The binder covers a largely nonpolar stretch of β-strands on an S26 family signal peptidase from Streptomyces, together with a neighboring helix and several loops. This surface offers hydrophobic side chains to pack against and exposed backbone groups to pair with.

Target sequence: MSERGREPTAPFGVAEVSGPSMYPTLRQGDQLLVHYGARVRPGDVAVLRHPLQQDLLIVKRLVERRGGGWWVLGDNPGAEGDSRVFGAVPPELLLGRVCGRFRPRRPDQRSAAAVASWVLTAVRPVLCDRSVSRRLRAR

Starting minibinder, 79 residues: SAEEEAEEKYEEIMQKIAEFFAERIKKNPKLANYYPNLFFQLAPLLRDLLGVKSDEVPVLRIKKGGDVELVYKKFQRVQ

The two are predicted to dock like this:
């Protein structure tokens, strides 16, 4: 059977970031567009099912293929809970690639200047970054 | 009410954007890979600016033949 869940036309999902593991790339409360079944490469940010906690979804950066799976790390050097703890993630647990990020406006951003600044920074693509993956390997 | 007017305006704008994207996808099918992300970025921005509150987000679903559908979804938590 081919890997049908990796087709480019698979549906999109949405997710909300909880916790600090991808700081500064992603922050608590960021809203993500997830392309389920998309092809992935080292440097991409992905949503995966946690290999040891069946109901937990995680968002991590794909660093490299290892042992038929993916070695994944959070972008936050001060956080744990990635492959350093649970090893490579089997590919069947990879759910999708994160391709967009929206950062909601905070309640204290109300002045015209704060709103203008927010509009300029709220929307970001989440890009593949192999240089970040290389730096994460050095940790 | 002002709240109902804001929501109706938001929905009208988002529907018009979706229709514009559908027309462009019919002319250039490669845009089907780009427009869902752009739509996702525009929807919550406009919702905030218009003062509309909702715990659901419209996501653009592209159907065979290039037609589009808005699917409202709640966020899954990811750590």
């Amino acid at each position: 059977m081919s890997e049908r869940g990796r087709e480019p036309t698979a549906p999109f999902g949405v997710a909300e970031v909880s916790g600090p593991s991808m700081y500064p790339t992603l922050r608590q409360g960021d809203q993500l567009l997830v392309h389920y079944g998309a092809r992935v490469r080292p440097g991409d940010v992905a949503v995966l099912r946690h290999p040891l906690q069946q109901d937990l979804l995680i968002v991590k950066r794909l660093v490299e293929r290892r042992g038929g799976g993916w070695w994944v790390l959070g972008d936050n050097p001060g956080a744990e809970g990635d492959s350093r703890v649970f090893g490579a993630v089997p590919p069947e647990l990879l759910l999708g690639r994160v391709c967009g990020r929206f950062r909601p406006r905070r309640p204290d951003q109300r002045s015209a200047a704060a709103v203008a600044s927010w509009v300029l920074t709220a929307v970001r693509p989440v890009l593949c970054d192999r240089s970040v993956s290389r730096r994460l390997r050095a940790r | 009410s002002a709240e109902e007017e804001a929501e109706e305006k938001y929905e009208e704008i988002m529907q018009k954007i979706a229709e514009f994207f559908a027309e462009r996808i019919k002319k250039n099918p490669k845009l089907a890979n780009y427009y869902p992300n752009l739509f996702f970025q525009l929807a919550p921005l406009l919702r905030d600016l218009l003062g509309v509150k909702s715990d659901e987000v419209p996501v653009l679903r592209i159907k065979k033949g290039g037609d589009v559908e808005l699917v409202y979804k709640k966020f899954q938590r990811v750590q």

The binder's second helix lies across target Leu33, Phe102, Trp118, Val119 and Val123. Its final strand, residues 76 to 79, pairs with the target backbone from Val14 to Ser18 and reaches target Leu57 and Val59. All structures are computed, and each outcome reflects how a model rates the predicted interface, not a measurement.

## Trial 1: Positions 45, 48, 76 and 78

L45Q/D48S/Q76N/V78I scores far below the starting design. The variant cannot be placed reliably on the target, so only the old contacts offer clues. Binder Leu45 lies against target Phe102, Trp118 and Val119, a poor setting for polar glutamine, and serine cannot reproduce the salt bridge from Asp48 to target Arg105. Either could matter, as could the two mutations in the final strand.

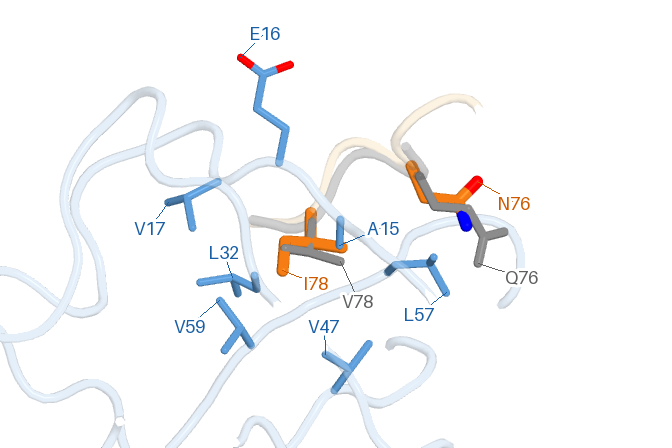
V78I and Q76N near target Glu16, Val47, Leu57 and Val59, with old side chains gray, new ones orange and target residues blue. Only one of the repeated predictions is pictured each time, with dashes for its possible hydrogen bonds; the text follows the consensus of the predictions, so the two can differ.

## Trial 2: Positions 22, 37, 41 and 48

A22E/N37I/Q41A/D48Q scores above the start and becomes the best design so far. Binder Gln48 trades the salt bridge for a hydrogen bond to the backbone of target Arg105 and adds contact with Pro104. Ile37 gives up a hydrogen bond to target Cys99, Ala41 stays against target Val123, and Glu22, in the first helix, has no lasting target contact. The fit at position 48 may help, but no mutation is isolated.

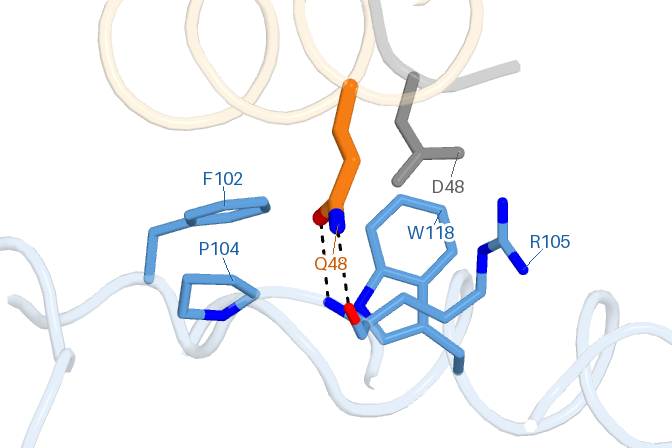
D48Q beside target Phe102, Pro104, Arg105 and Trp118.

## Trial 3: Positions 48 and 78

With Q48D/V78W, the design falls far below the best so far. Binder Asp48 restores the original salt bridge. Val78 occupies a hydrophobic pocket formed by target Ala15, Val17, Val47, Leu57 and Val59, and tryptophan reaches beyond it to Val34 and Tyr36. Binder Gln76 meanwhile loses its backbone bond to target Val14 and its contact with Leu57. The large ring may strain the strand, although the reversion could also contribute.

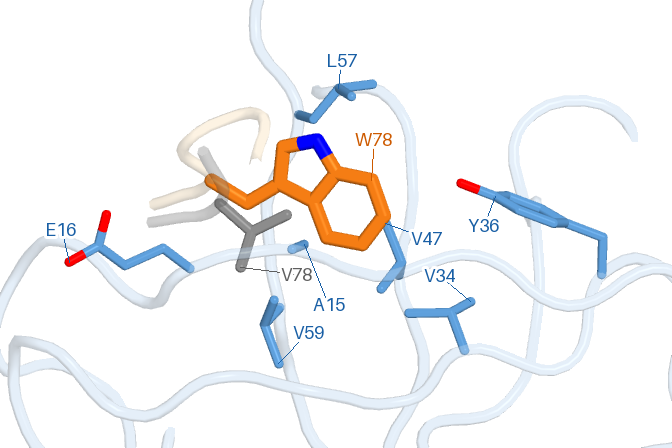
V78W among target Ala15, Val34, Tyr36, Val47, Leu57 and Val59.

## Trial 4: Position 75

F75I scores about level with the best design so far and is not kept. In the loop before the final strand, isoleucine retains target Ala15 and Glu16 but loses Val14 and Gln31. The hydrogen bond from binder Lys73 to target Phe12 also disappears, suggesting that neither it nor the ring at 75 is essential.

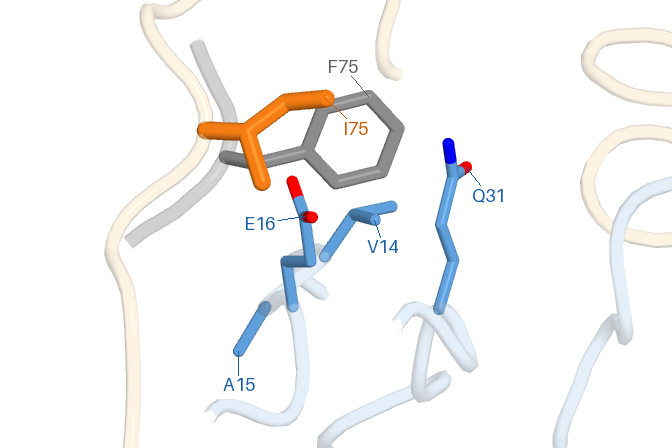
F75I beside target Val14, Ala15, Glu16 and Gln31.

## Trial 5: Positions 77 and 78

R77I/V78A makes no appreciable difference. Binder Ile77 touches target Glu16 in place of Ser18. Ala78 fills less of the pocket, yet keeps its backbone bonds to target Glu16 and Ser18 and still meets Leu57 and Val59. A smaller nonpolar residue appears acceptable when the strand pairing survives.

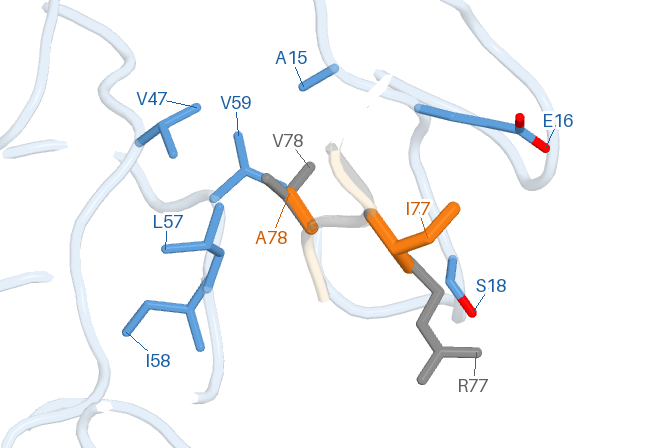
V78A and R77I near target Glu16, Ser18, Leu57 and Val59.

## Trial 6: Position 40

F40I scores below the best design so far. From the binder's second helix, phenylalanine spans target Leu32, Leu33, Arg101 and Phe102, whereas isoleucine reaches only Val14 and Leu33. Both side chains are hydrophobic, so the likely difference is shape: a broad ring can bridge neighboring strands that a short, branched chain cannot.

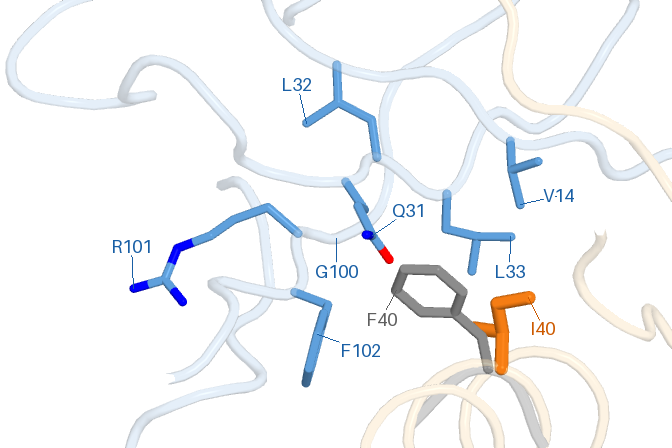
F40I against target Val14, Leu32, Leu33, Arg101 and Phe102.

## Trial 7: Position 77

R77M leaves the score essentially unchanged. Contact shifts from target Ser18 to Glu16, as it does with isoleucine. The positive charge at this position in the binder's final strand seems to contribute little.

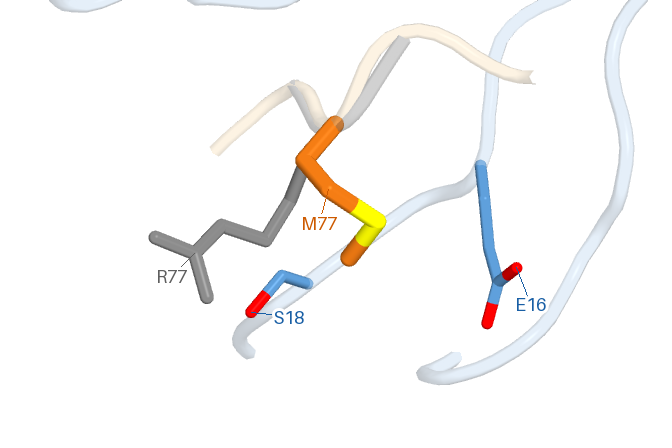
R77M beside target Glu16 and Ser18.

## Trial 8: Position 79

Q79L is on a par with the best design so far. The binder's last residue gains contact with target Ser18 while keeping its packing against Leu56 and its hydrogen bonds to Leu57 and Lys60. Those bonds use the binder's backbone, which probably explains why the side chain can change.

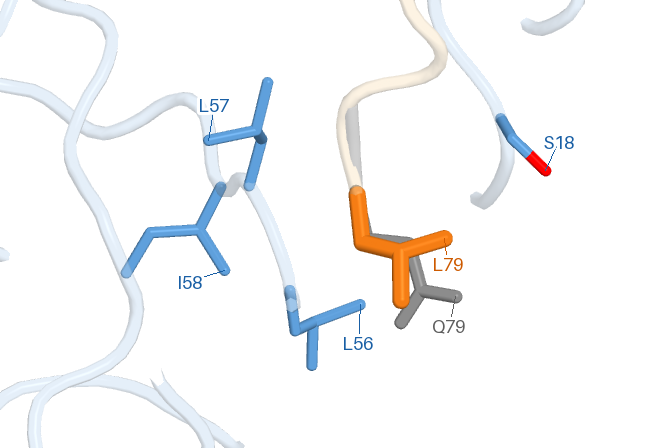
Q79L near target Ser18, Leu56, Leu57 and Ile58.

## Trial 9: Positions 45, 62, 74 and 78

L45M/I62Y/K74W/V78N lands far below the best design so far, and the binder docks differently. Asn78 is out of the pocket and Met45 lacks the contact with target Phe102. On the binder's first two strands, Tyr62 now meets target Leu57 and Trp74 covers target Phe12 to Val14. Burying a polar amide in the pocket is plausibly costly, but the new aromatic residues might also favor the altered arrangement.

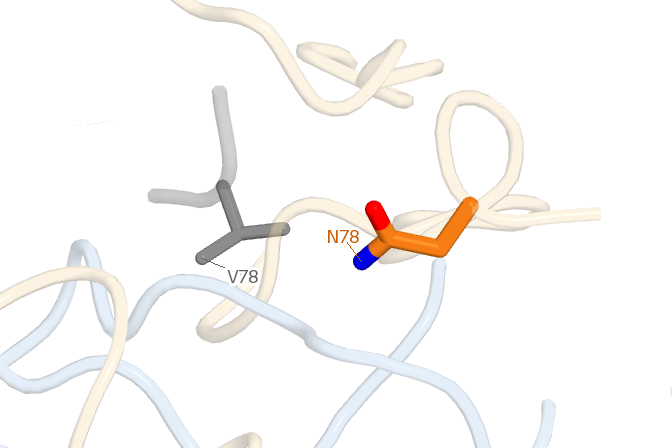
V78N, with the old binder superimposed on the new pose.

## Trial 10: Positions 40, 62, 64 and 76

F40I/I62N/K64E/Q76M scores far below the best design so far. Binder Ile40 repeats its reduced packing, and Asn62 and Glu64 lose glancing contacts with target Thr9 and Arg6. Met76 keeps the strand pairing and packs more widely, but loses a hydrogen bond to target Tyr36. F40I is unfavorable alone, and the contacts do not identify what deepens the loss.

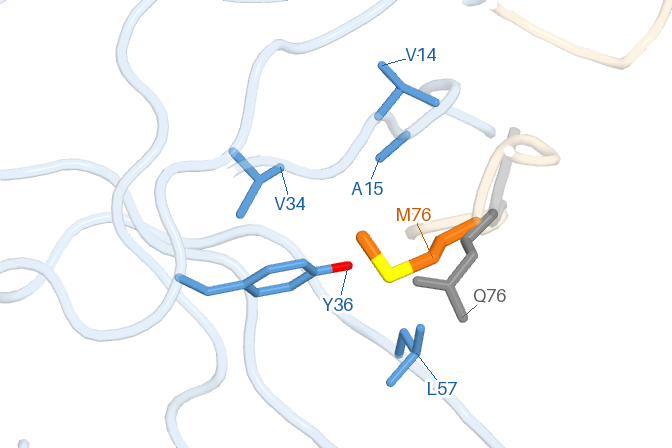
Q76M among target Val14, Ala15, Val34, Tyr36 and Leu57.

## Trial 11: Positions 73 and 78

The pair K73V/V78A comes in below the best design so far. Val73, in the binder's second strand, cannot make lysine's hydrogen bond to the backbone of target Phe12. Ala78 again underfills the pocket, and Gln76 loses its bond to target Val14. Alanine at 78 and loss of the Phe12 bond are each tolerated in earlier trials, so small losses may be adding up.

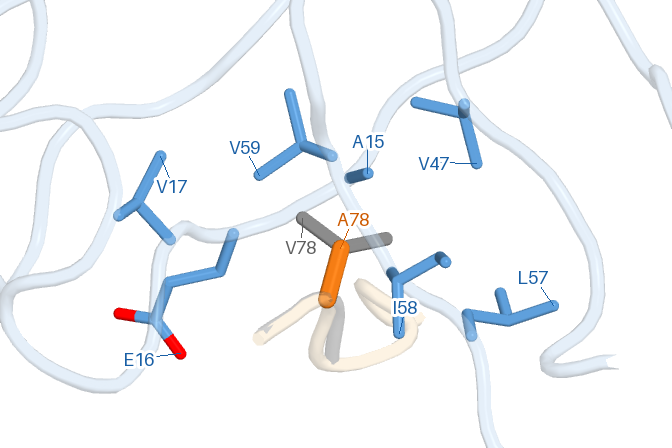
V78A among target Ala15, Val17, Val47, Leu57, Ile58 and Val59.

## Trial 12: Positions 36, 47, 75 and 79

P36S/R47Y/F75Y/Q79V roughly matches the best design so far. On the binder's second helix, Ser36 still touches target Phe12, and position 47 remains without a lasting partner. Tyr75 adds a hydrogen bond to target Gln31, and Val79 a backbone bond to target Val59. Extra hydrogen bonds need not improve a prediction.

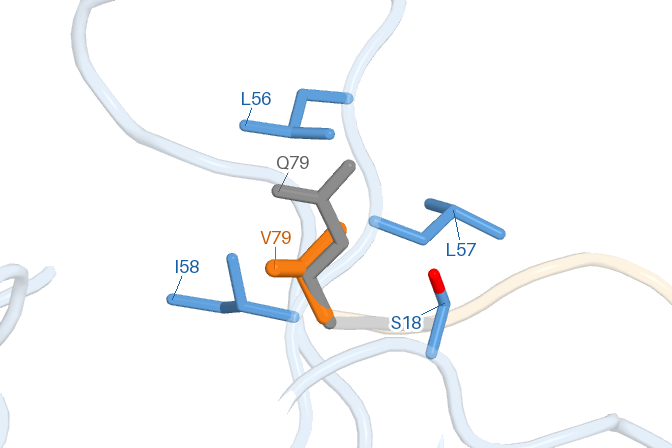
Q79V near target Ser18, Leu56, Leu57 and Ile58.

## Trial 13: Position 45

L45I scores above the best design so far and is carried forward. Isoleucine keeps leucine's contacts with target Phe102, Trp118 and Val119 and adds Val123, while binder Phe40 gains target Gly100 and Val123. The two isomers differ in where they branch, so the gain probably comes from a closer fit of the helix to this hydrophobic patch.

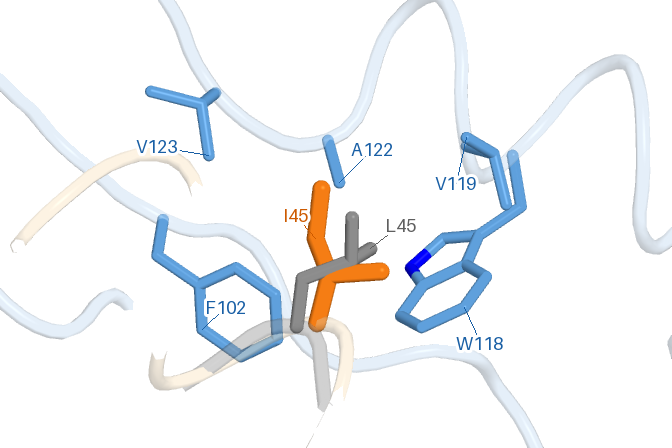
L45I against target Phe102, Trp118, Val119, Ala122 and Val123.

## Trial 14: Position 77

R77Y scores about the same as the new best design. Tyrosine lies against both target Glu16 and Ser18, where arginine meets only Ser18. Binder Gln76 loses its backbone bond to target Val14 without evident cost, so that loss alone is unlikely to explain trials 3 and 11.

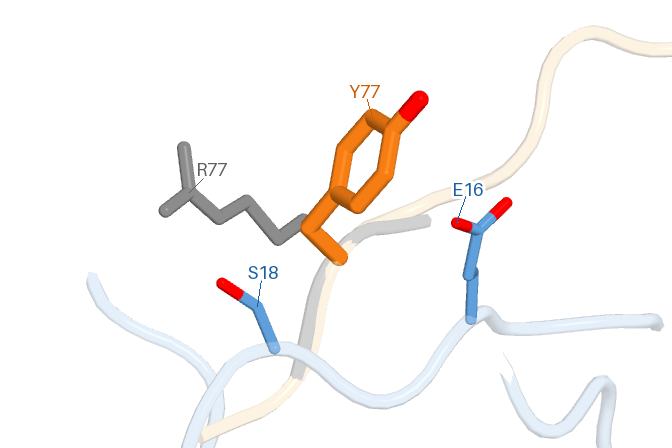
R77Y beside target Glu16 and Ser18.

## Trial 15: Positions 75 and 78

F75Y/V78R drops far below the best design so far. Binder Tyr75 again bonds to target Gln31. Arg78 keeps its backbone pairing but brings a long, charged side chain to the hydrophobic pocket, and Gln76 loses target Val14 and Leu57, as it does beside Trp78. Since Tyr75 is tolerated in trial 12, arginine is the likelier cause.

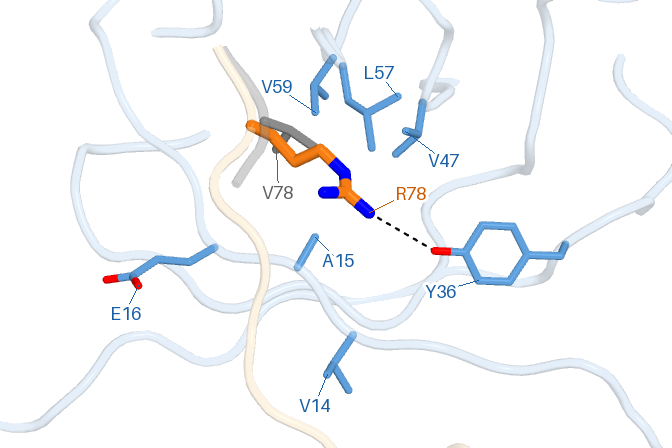
V78R among target Ala15, Tyr36, Val47, Leu57 and Val59.

## Trial 16: Positions 44 and 75

P44M/F75I scores above the best design so far, and both mutations are kept. Binder Met44 retains target Phe102 and reaches Gln31, which position 75 gives up while holding target Val14, Ala15 and Glu16. Replacing proline also restores a backbone NH and may ease the helix. F75I alone is neutral in trial 4, which points toward Met44 or the combination, though P44M is not tested separately.

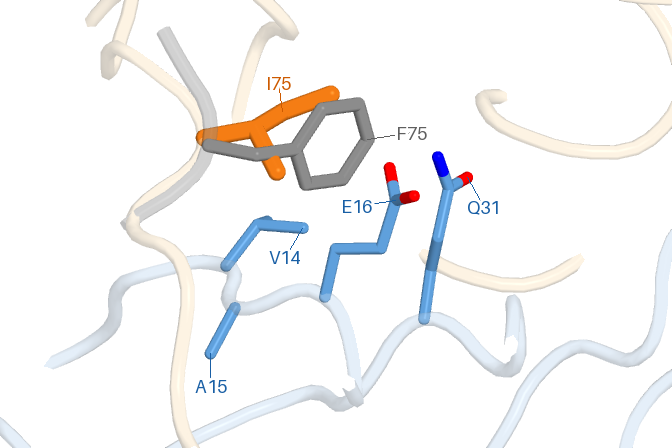
F75I near target Val14, Ala15, Glu16 and Gln31.

## Trial 17: Positions 40, 44, 77 and 79

With F40M/M44W/R77V/Q79K, the design scores below the best so far. Binder Met40 loses target Leu32, Phe102 and Val123, and bulky Trp44 spreads over that surface, while Ile45 loses target Phe102. Val77 gives up a hydrogen bond to target Ser18, and Lys79 one to target Val59. A ring at 44 may be a poor substitute for one at 40, but the effects cannot be separated.

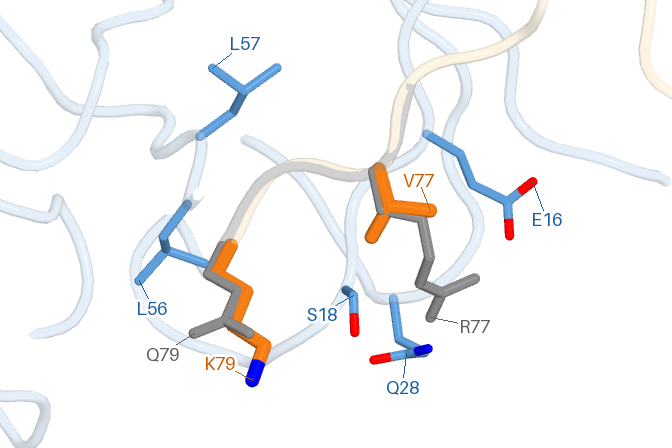
Q79K and R77V near target Glu16, Ser18, Gln28, Leu56 and Leu57.

## Trial 18: Position 74

K74E leaves the score about where it is. Both side chains, on the binder's second strand, only graze target Val14, so the charge reversal probably has little to act on. Binder Arg77 loses its hydrogen bond to target Ser18 with no apparent penalty.

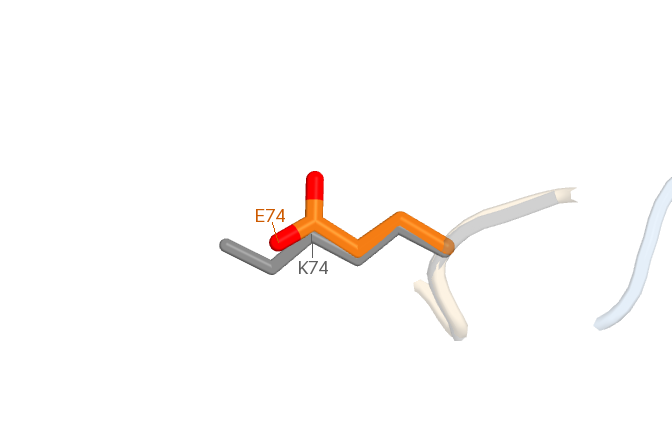
The old and new side chains of K74E.

## Trial 19: Positions 37, 45, 61 and 69

I37V/I45K/R61D/E69D scores below the best design so far. Binder Lys45 hydrogen-bonds to the backbone of target Val119 instead of packing on it, and brings a charge beside target Phe102 and Trp118. Asp61, in the first strand, keeps target Ala10 but loses arginine's contacts with Glu7, Pro8 and Thr9. Either could account for the decline, whereas Val37 still meets target Leu33 and Asp69 stays off the interface.

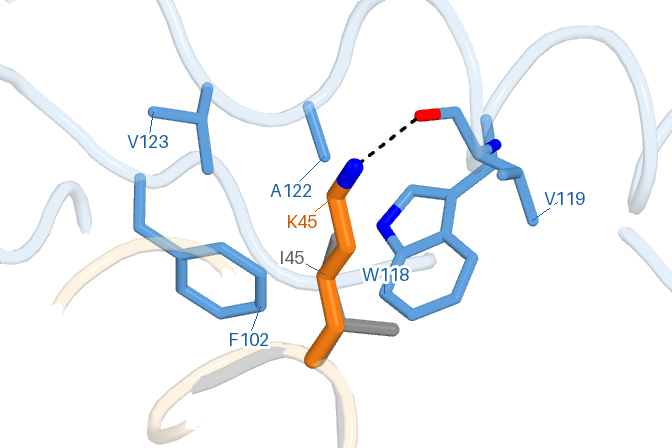
I45K against target Phe102, Trp118, Val119, Ala122 and Val123.

## The final design and what the target wants

The best design overall comes from trial 16. It carries A22E/N37I/Q41A/P44M/L45I/D48Q/F75I, scores far above the start and has a confidently predicted interface.

Final sequence: SAEEEAEEKYEEIMQKIAEFFEERIKKNPKLANYYPILFFALAMILRQLLGVKSDEVPVLRIKKGGDVELVYKKIQRVQ

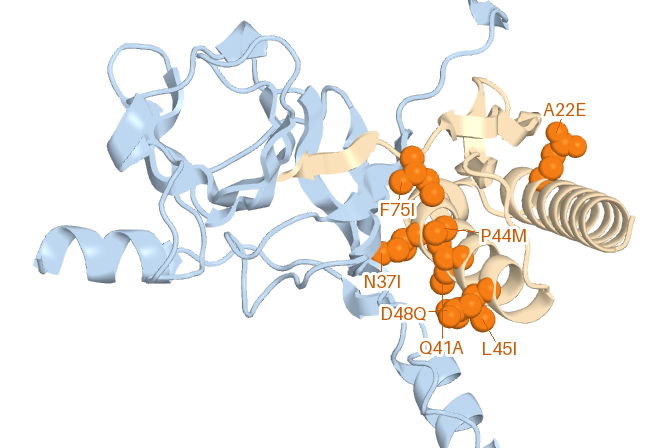
The final complex, with the target pale blue, the binder pale orange and side chains that differ from the start as orange spheres.

The predictions favor a binder helix with well-fitted hydrophobic side chains. Position 40 prefers phenylalanine, which bridges target Leu33 and Phe102, and position 45 prefers isoleucine to leucine against target Phe102, Trp118 and Val119. Single mutations support both choices. Binder Ile37, Ala41, Met44 and a neutral, hydrogen-bonding Gln48 complete this face, though each is supported only as part of a group.

The predictions also favor a final strand that pairs with the backbone of target Glu16 and Ser18 and places a small nonpolar residue at binder position 78. Valine suits the pocket, and alanine is tolerated in one of two settings. Binder positions 74, 75, 77 and 79 accept varied side chains. The changes to avoid are removing the ring at 40 and, on the evidence of combined mutations, putting a polar or charged residue at 45 or a larger or polar one at 78.